Substitutions in a minibinder against a PadR-family regulator

The site on this acidobacterial PadR-family transcriptional regulator posed a mixed chemical problem. It combined aromatic and charged side chains on helices, a stretch of strands, and a loop rich in proline and glycine, all facing a helical binder of 71 residues. All structures and outcomes here were computational predictions, untested by experiment.

Target sequence: MAETEWTSQLRRGVLELCVLRILRDKPNYGYEIVTALAEFGPLSAGENTVYPLLRRLKTERYLEGYAVESPTGPPRQYFRLSARGRQHLTDLQTEWTEMARAVERCLGKGAKND

Starting binder: GSKLEEIIELALKFAKYYEENGAYEVAWDLYYILEDMDPEEKIKYMIKFFKYYGGKEEFKEILEELESLEQ

Predicted complex (target, then binder):
């Protein structure tokens, strides 16, 4: 097995946040997002995971898709955050920070000295 | 109904074929064209898609139909 079910569920829970965060910095096409995630180890996800996520986020109006023409190849679909998507990212970052702090406290790290 | 709708249905079968055979980027580019673009943009970008990935006889007929509709 390439990974445990626990790790897979954990990644599924945070991948939306990470994809939105990558797209905050610049618009990207789907393969660039797959490549960017691979640089973060446990966040690495294949095309069969990332592409349906991008499509869902677009359907939910967190992303906008647009075609970029190429003089020599097929058009590329680029994704960018909508205004709704930028707010959603902010909300998810806040929720993640709160959850991460809670987990660290539960594990006896950081804020619970004594 | 329309000839464009028939071409879209055929192109969706190609997209599914590409996806099932691991050509995810190709499949998802085609899905985007077929599901998310305006009719004029669909015609424009299907022509570009099939020209780039075409060269086979089955795509030649689709391209001729699409170019006819672009007028």
């Amino acid at each position: 097995m390439a990974e445990t079910e626990w790790t897979s569920q954990l990644r599924r829970g945070v991948l939306e946040l990470c994809v939105l965060r990558i797209l905050r910095d610049k618009p990207n096409y789907g393969y660039e997002i797959v490549t960017a995630l691979a640089e973060f180890g446990p966040l690495s996800a294949g095309e069969n995971t990332v592409y349906p996520l991008l499509r869902r986020l677009k359907t939910e109006r967190y992303l906008e898709g647009y075609a970029v023409e190429s003089p020599t190849g097929p058009p590329r679909q680029y994704f960018r955050l909508s205004a709704r998507g930028r707010q959603h990212l902010t909300d998810l970052q806040t929720e993640w920070t709160e959850m991460a702090r809670a987990v660290e406290r539960c594990l006896g790290k950081g804020a619970k000295n004594d | 109904g329309s000839k464009l709708e028939e071409i879209i249905e055929l192109a969706l079968k190609f997209a599914k074929y590409y996806e099932e055979n691991g050509a995810y980027e190709v499949a998802w580019d085609l899905y985007y064209i077929l599901e998310d673009m305006d009719p004029e943009e669909k015609i424009k970008y299907m022509i570009k898609f099939f020209k780039y990935y075409g060269g086979k006889e089955e795509f030649k007929e689709i391209l001729e139909e699409l170019e006819s509709l672009e007028q």

The starting design could not be placed reliably on the target. It served as the first parent, meaning the best design so far, from which each candidate was made and against which it was judged. Substitutions always refer to the binder.

1. Glu25Arg and Tyr31Phe, both in helix 2, were predicted to be deleterious. One reversed a charge and the other removed a hydroxyl, but the binding mode remained uncertain, so no contact could explain the result.

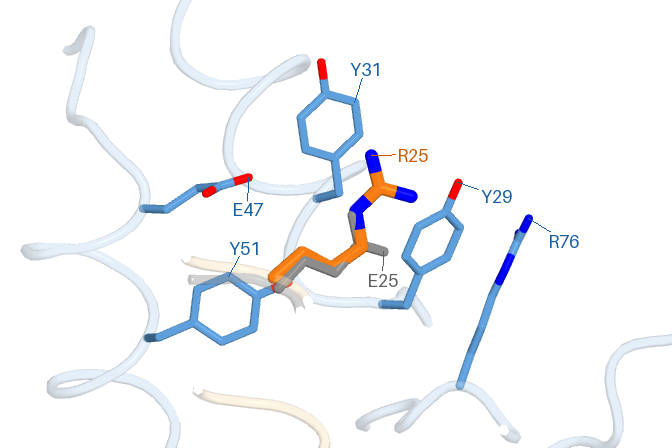
Glu25Arg near target Tyr31, Glu47, Tyr51 and Arg76, with the old side chain gray, the new one orange and target residues blue. Throughout, dashed lines are the polar contacts of just the one model drawn; the description keeps to bonds found in a majority of the models.

2. With Tyr24Phe and Glu35Val in helix 2 and Tyr45Val in helix 3, predicted affinity decreased. All three made the binder less polar without settling it into a definite position.

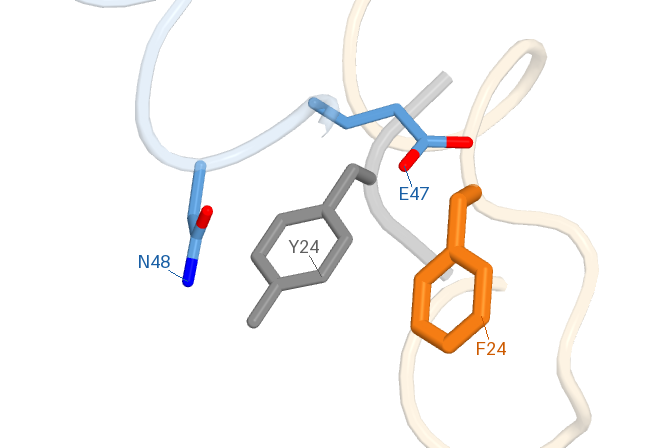
Tyr24Phe with target Glu47 and Asn48.

3. The candidate carrying Tyr32Ser and Glu35Asn in helix 2 and Tyr53Phe in helix 3 was expected to be a weaker binder. It gave up an aromatic ring and a negative charge, and its interface was still undefined.

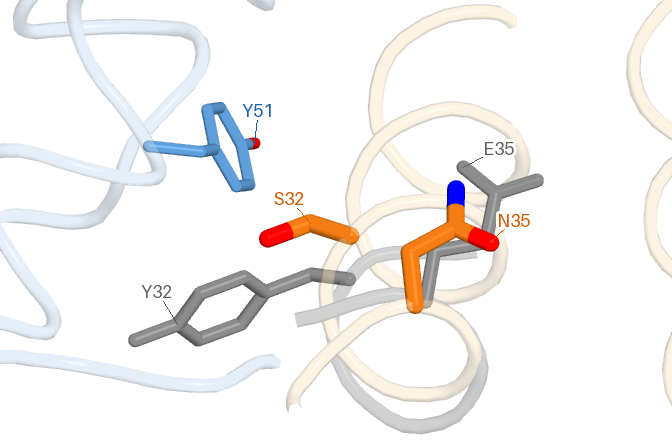
Tyr32Ser and Glu35Asn with target Tyr51, the old binder laid onto the new pose.

4. Glu35Ala in helix 2 and Tyr52Gln in helix 3 decreased predicted affinity. An acid was trimmed to a methyl group and a ring became a flexible amide, with no dependable contacts to interpret.

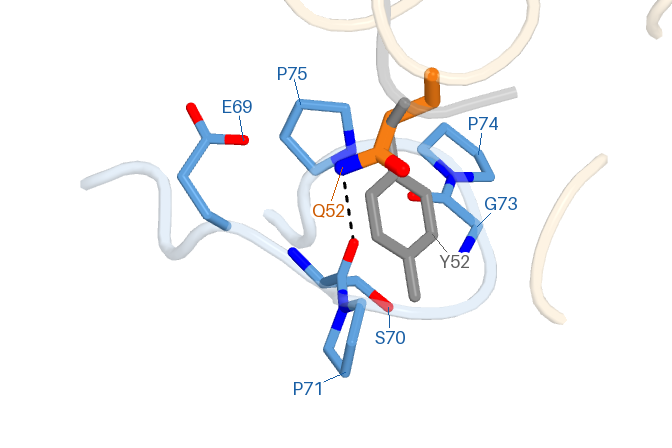
Tyr52Gln with target Glu69, Gly73, Pro74 and Pro75, the old binder laid onto the new pose.

5. Tyr32His in helix 2, paired with Lys48Ala in helix 3, was predicted to be deleterious. The smaller ring and the lost positive charge left the placement unresolved.

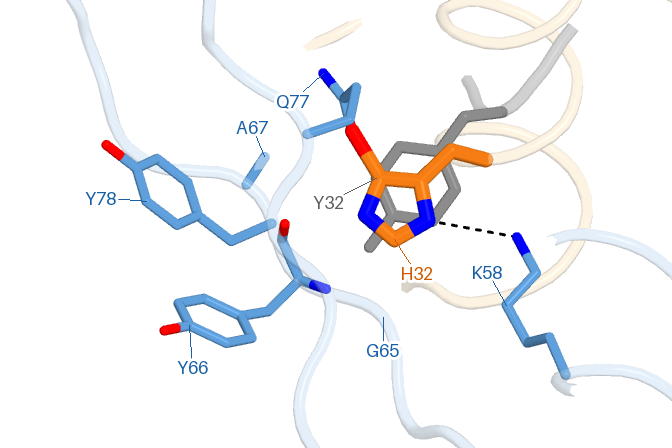
Tyr32His with target Tyr66, Ala67 and Gln77.

6. Gly22Asp in a loop, Asp29Leu in helix 2 and Tyr52Arg in helix 3 gave a candidate expected to bind more weakly. Its orientation was also uncertain, and the original parent was kept.

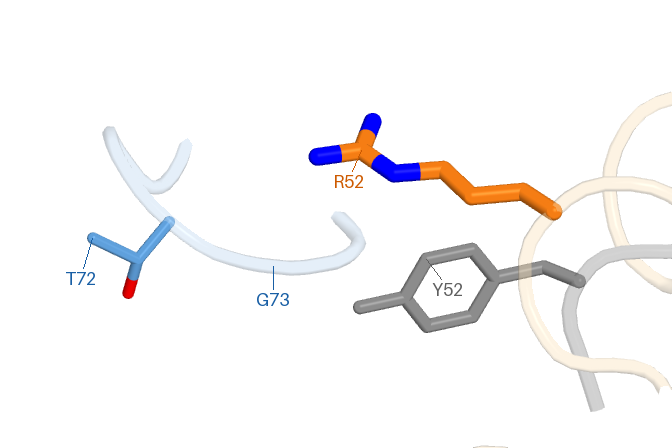
Tyr52Arg with target Thr72 and Gly73, the old binder laid onto the new pose.

7. With Trp28Tyr in helix 2 and Tyr52His in helix 3, predicted affinity increased, and a definite interface appeared. Binder Tyr28 rested against target Tyr51, Pro52 and Arg55. Binder His52 lay against Gly73 and Pro74 of the target loop and hydrogen-bonded to the Thr72 backbone. The smaller rings may have let both helices seat, though their contributions could not be separated. This candidate became the parent.

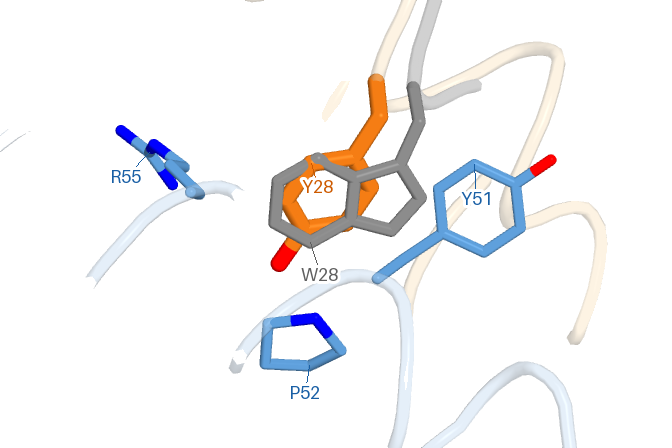
Trp28Tyr with target Tyr51, Pro52 and Arg55.

8. Tyr28Asp and Asp29Ser in helix 2, with Ser68Glu in helix 4, were predicted to be strongly beneficial. Binder Asp28 kept the contact with target Tyr51, gave up Pro52 and Arg55, and gained a hydrogen bond to Gln77. Binder Asp29 had only grazed target Pro75, Arg76 and Gln77, whereas Ser29 hydrogen-bonded to the Pro75 backbone. Binder Ile33 also came against that proline, while position 68 made no lasting contact before or after. Short polar side chains plausibly allowed a closer fit to the loop. All three substitutions were carried forward.

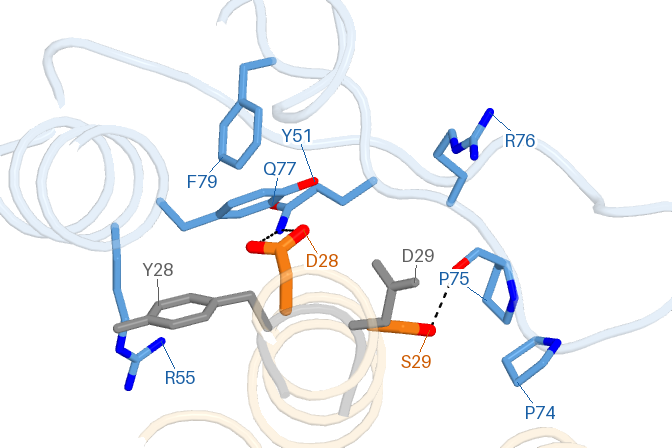
Tyr28Asp and Asp29Ser with target Tyr51, Arg55, Pro75 and Gln77.

9. Tyr31Glu and Tyr32Phe in helix 2, plus Ile47Leu in helix 3, sharply decreased predicted affinity, and the binding mode became uncertain. In the parent, binder Tyr31 had leaned on target Arg55. Binder Tyr32 had covered target Gly65, Tyr66, Ala67 and Gln77 and hydrogen-bonded to the Ala67 backbone. Binder Ile47 had no persistent contact, so suspicion fell on the two tyrosine substitutions.

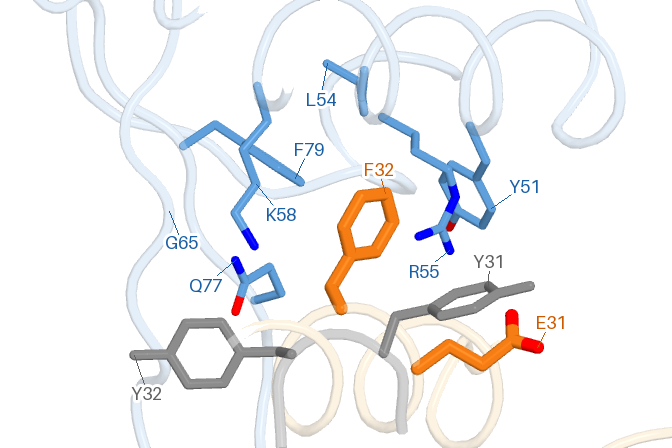
Tyr31Glu and Tyr32Phe with target Arg55, Lys58, Gly65 and Gln77.

10. Tyr18Glu in helix 1 and His52Tyr in helix 3 were predicted to be deleterious. Binder Tyr52 touched target Thr72, Gly73 and Pro74 but lacked the histidine's backbone hydrogen bond. The larger ring may have suited the loop less well. Position 18 had no stable target contact in either form, although an effect on the binder's fold remained possible.

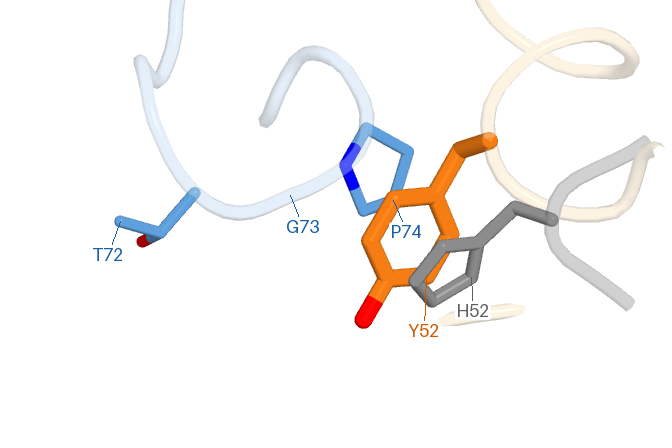
His52Tyr with target Thr72, Gly73 and Pro74.

11. Tyr31Glu and Tyr32Phe alone gave a candidate expected to be a much weaker binder. The defined interface vanished again, so Ile47Leu had not been needed for that loss. A glutamate near target Arg55 might have seemed complementary, but it removed a ring that could lie along the arginine. That cost could not be separated from the loss of the binder's Tyr32 hydroxyl.

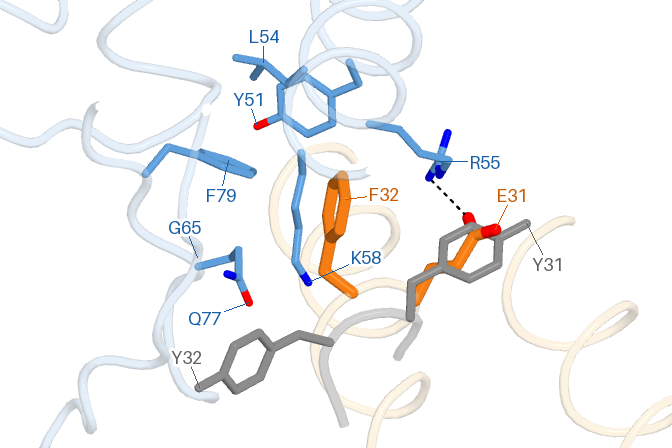
The Tyr31Glu and Tyr32Phe pair with target Tyr51, Arg55, Gly65 and Gln77.

12. Predicted affinity fell steeply with Tyr24His in helix 2 and Lys48Tyr in helix 3, and no reliable placement remained. Binder Tyr24 had contacted target Glu47, Asn48 and Tyr51. Binder Lys48 had formed a salt bridge with target Glu69 and touched Gly73, hydrogen-bonding to its backbone. Tyrosine could not supply that charge, and histidine offered less surface, so either could have been responsible.

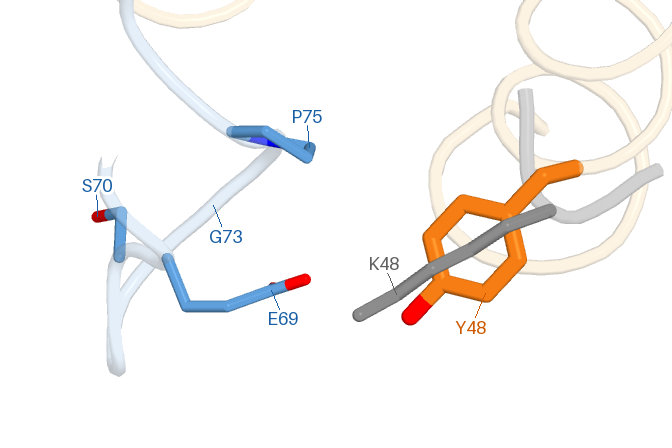
Lys48Tyr with target Glu69, Ser70, Gly73 and Pro75.

13. Glu35Ala in helix 2, with Lys48Arg and Phe49Ile in helix 3, was predicted to be highly deleterious, leaving the complex poorly defined. Alanine removed the acid that had paired with target Arg55, and isoleucine replaced a ring that had rested on target Pro74. Arginine kept the charge that had faced target Glu69 but changed its shape. No single cause was isolated.

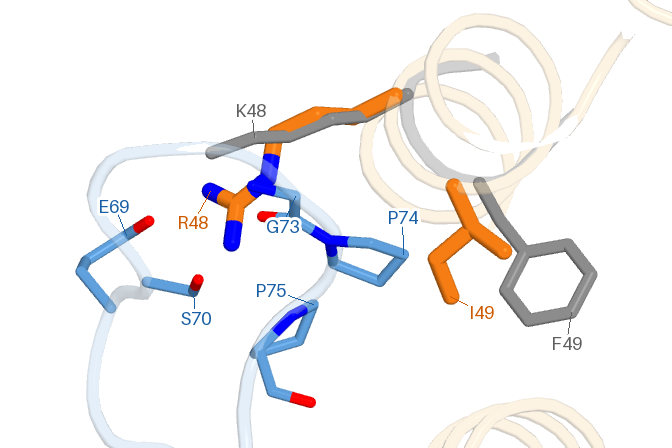
Lys48Arg and Phe49Ile with target Glu69, Gly73 and Pro74, the variant laid onto the earlier design's pose.

14. Asp28Glu in helix 2, with Lys48Gly and Tyr53Arg in helix 3, greatly decreased predicted affinity and left the orientation in doubt. The longer acid may have fitted poorly by target Tyr51 and Gln77. Glycine, however, also removed the partner for target Glu69 and could have loosened the helix, while arginine replaced another ring touching target Pro74.

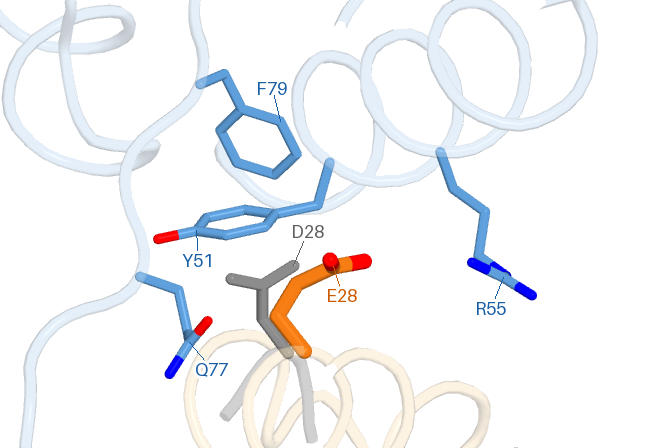
Asp28Glu with target Tyr51, Arg55, Gln77 and Phe79.

15. The candidate with Tyr31Phe in helix 2 and Phe49Tyr in helix 3 was expected to be a far weaker binder. The two rings still met target Arg55 and Pro74, respectively, so the contacts did not explain why removing one hydroxyl and adding another cost so much.

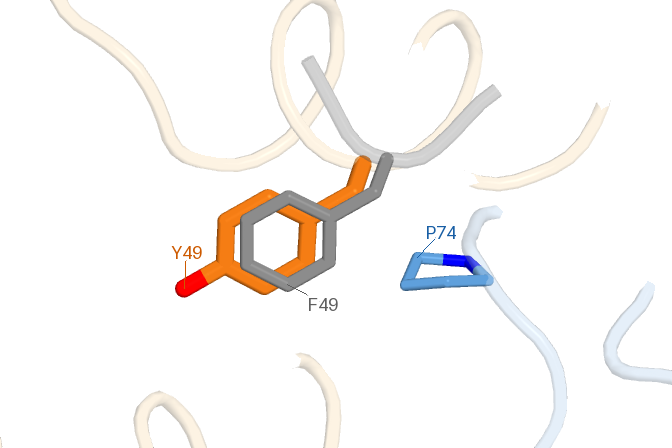
Phe49Tyr with target Pro74.

16. Tyr32Val in helix 2 and Phe59Met in helix 4 were predicted to be beneficial. Binder Val32 kept contact with target Tyr66, Ala67 and Gln77, losing Gly65 and the backbone hydrogen bond. Position 59 had no lasting target contact either way. Elsewhere, binder Glu25 gained a hydrogen bond to target Tyr51, binder Asp28 settled against target Gln77, and binder Glu35 gained a salt bridge to target Lys58. Binder His52 lost its bond to target Thr72, so neither lost hydrogen bond was indispensable. The compact valine may have let helix 2 reseat, although it was not tested alone. Both substitutions were kept.

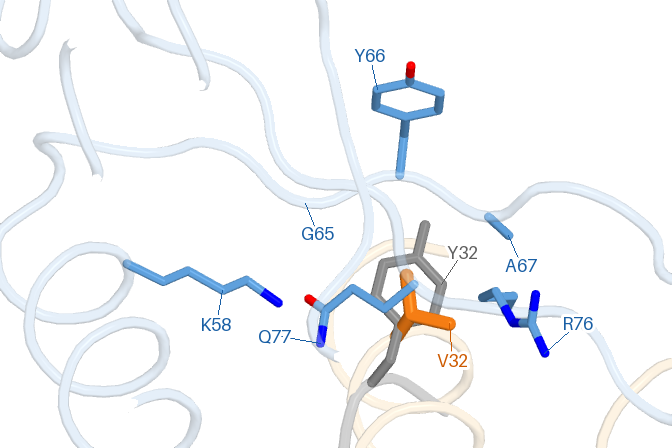
Tyr32Val with target Lys58, Tyr66, Ala67 and Gln77.

Candidate 16 was the best overall, with a confidently modelled interface and much higher predicted affinity than the start. It carried Trp28Asp, Asp29Ser, Tyr32Val, Tyr52His, Phe59Met and Ser68Glu.

Final binder: GSKLEEIIELALKFAKYYEENGAYEVADSLYVILEDMDPEEKIKYMIKFFKHYGGKEEMKEILEELEELEQ

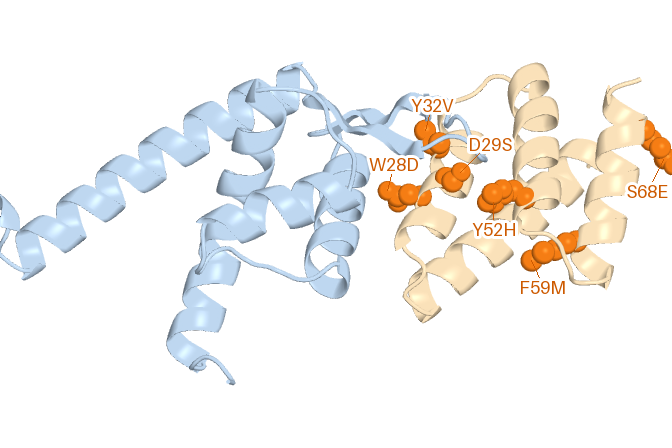
The final complex, with the target pale blue, the binder pale orange and side chains that differ from the start as orange spheres.

The predictions favored short side chains in the middle of binder helix 2: Asp28 bonding to target Gln77, Ser29 bonding to the target Pro75 backbone, and nonpolar Val32 against target Tyr66 and Ala67. Around these, binder Tyr24 and Tyr31 met target Tyr51 and Arg55, respectively, and binder Ile33 touched target Pro75. Acids matched the target's basic residues, with binder Glu25 reaching Arg76, Glu35 reaching Arg55 and Lys58, and Asp36 reaching Lys58.

On helix 3, the predictions favored rings against the target loop: binder Phe49, His52 and Tyr53 at Pro74, and binder Tyr45 at Pro75. Binder Tyr45 and positively charged Lys48 both engaged target Glu69. Because substitutions came in groups, the warnings applied to combinations. The predictions disfavored those that replaced binder Tyr31 or Lys48, removed the acid at 35, or changed the rings facing target Pro74 once that interface had formed.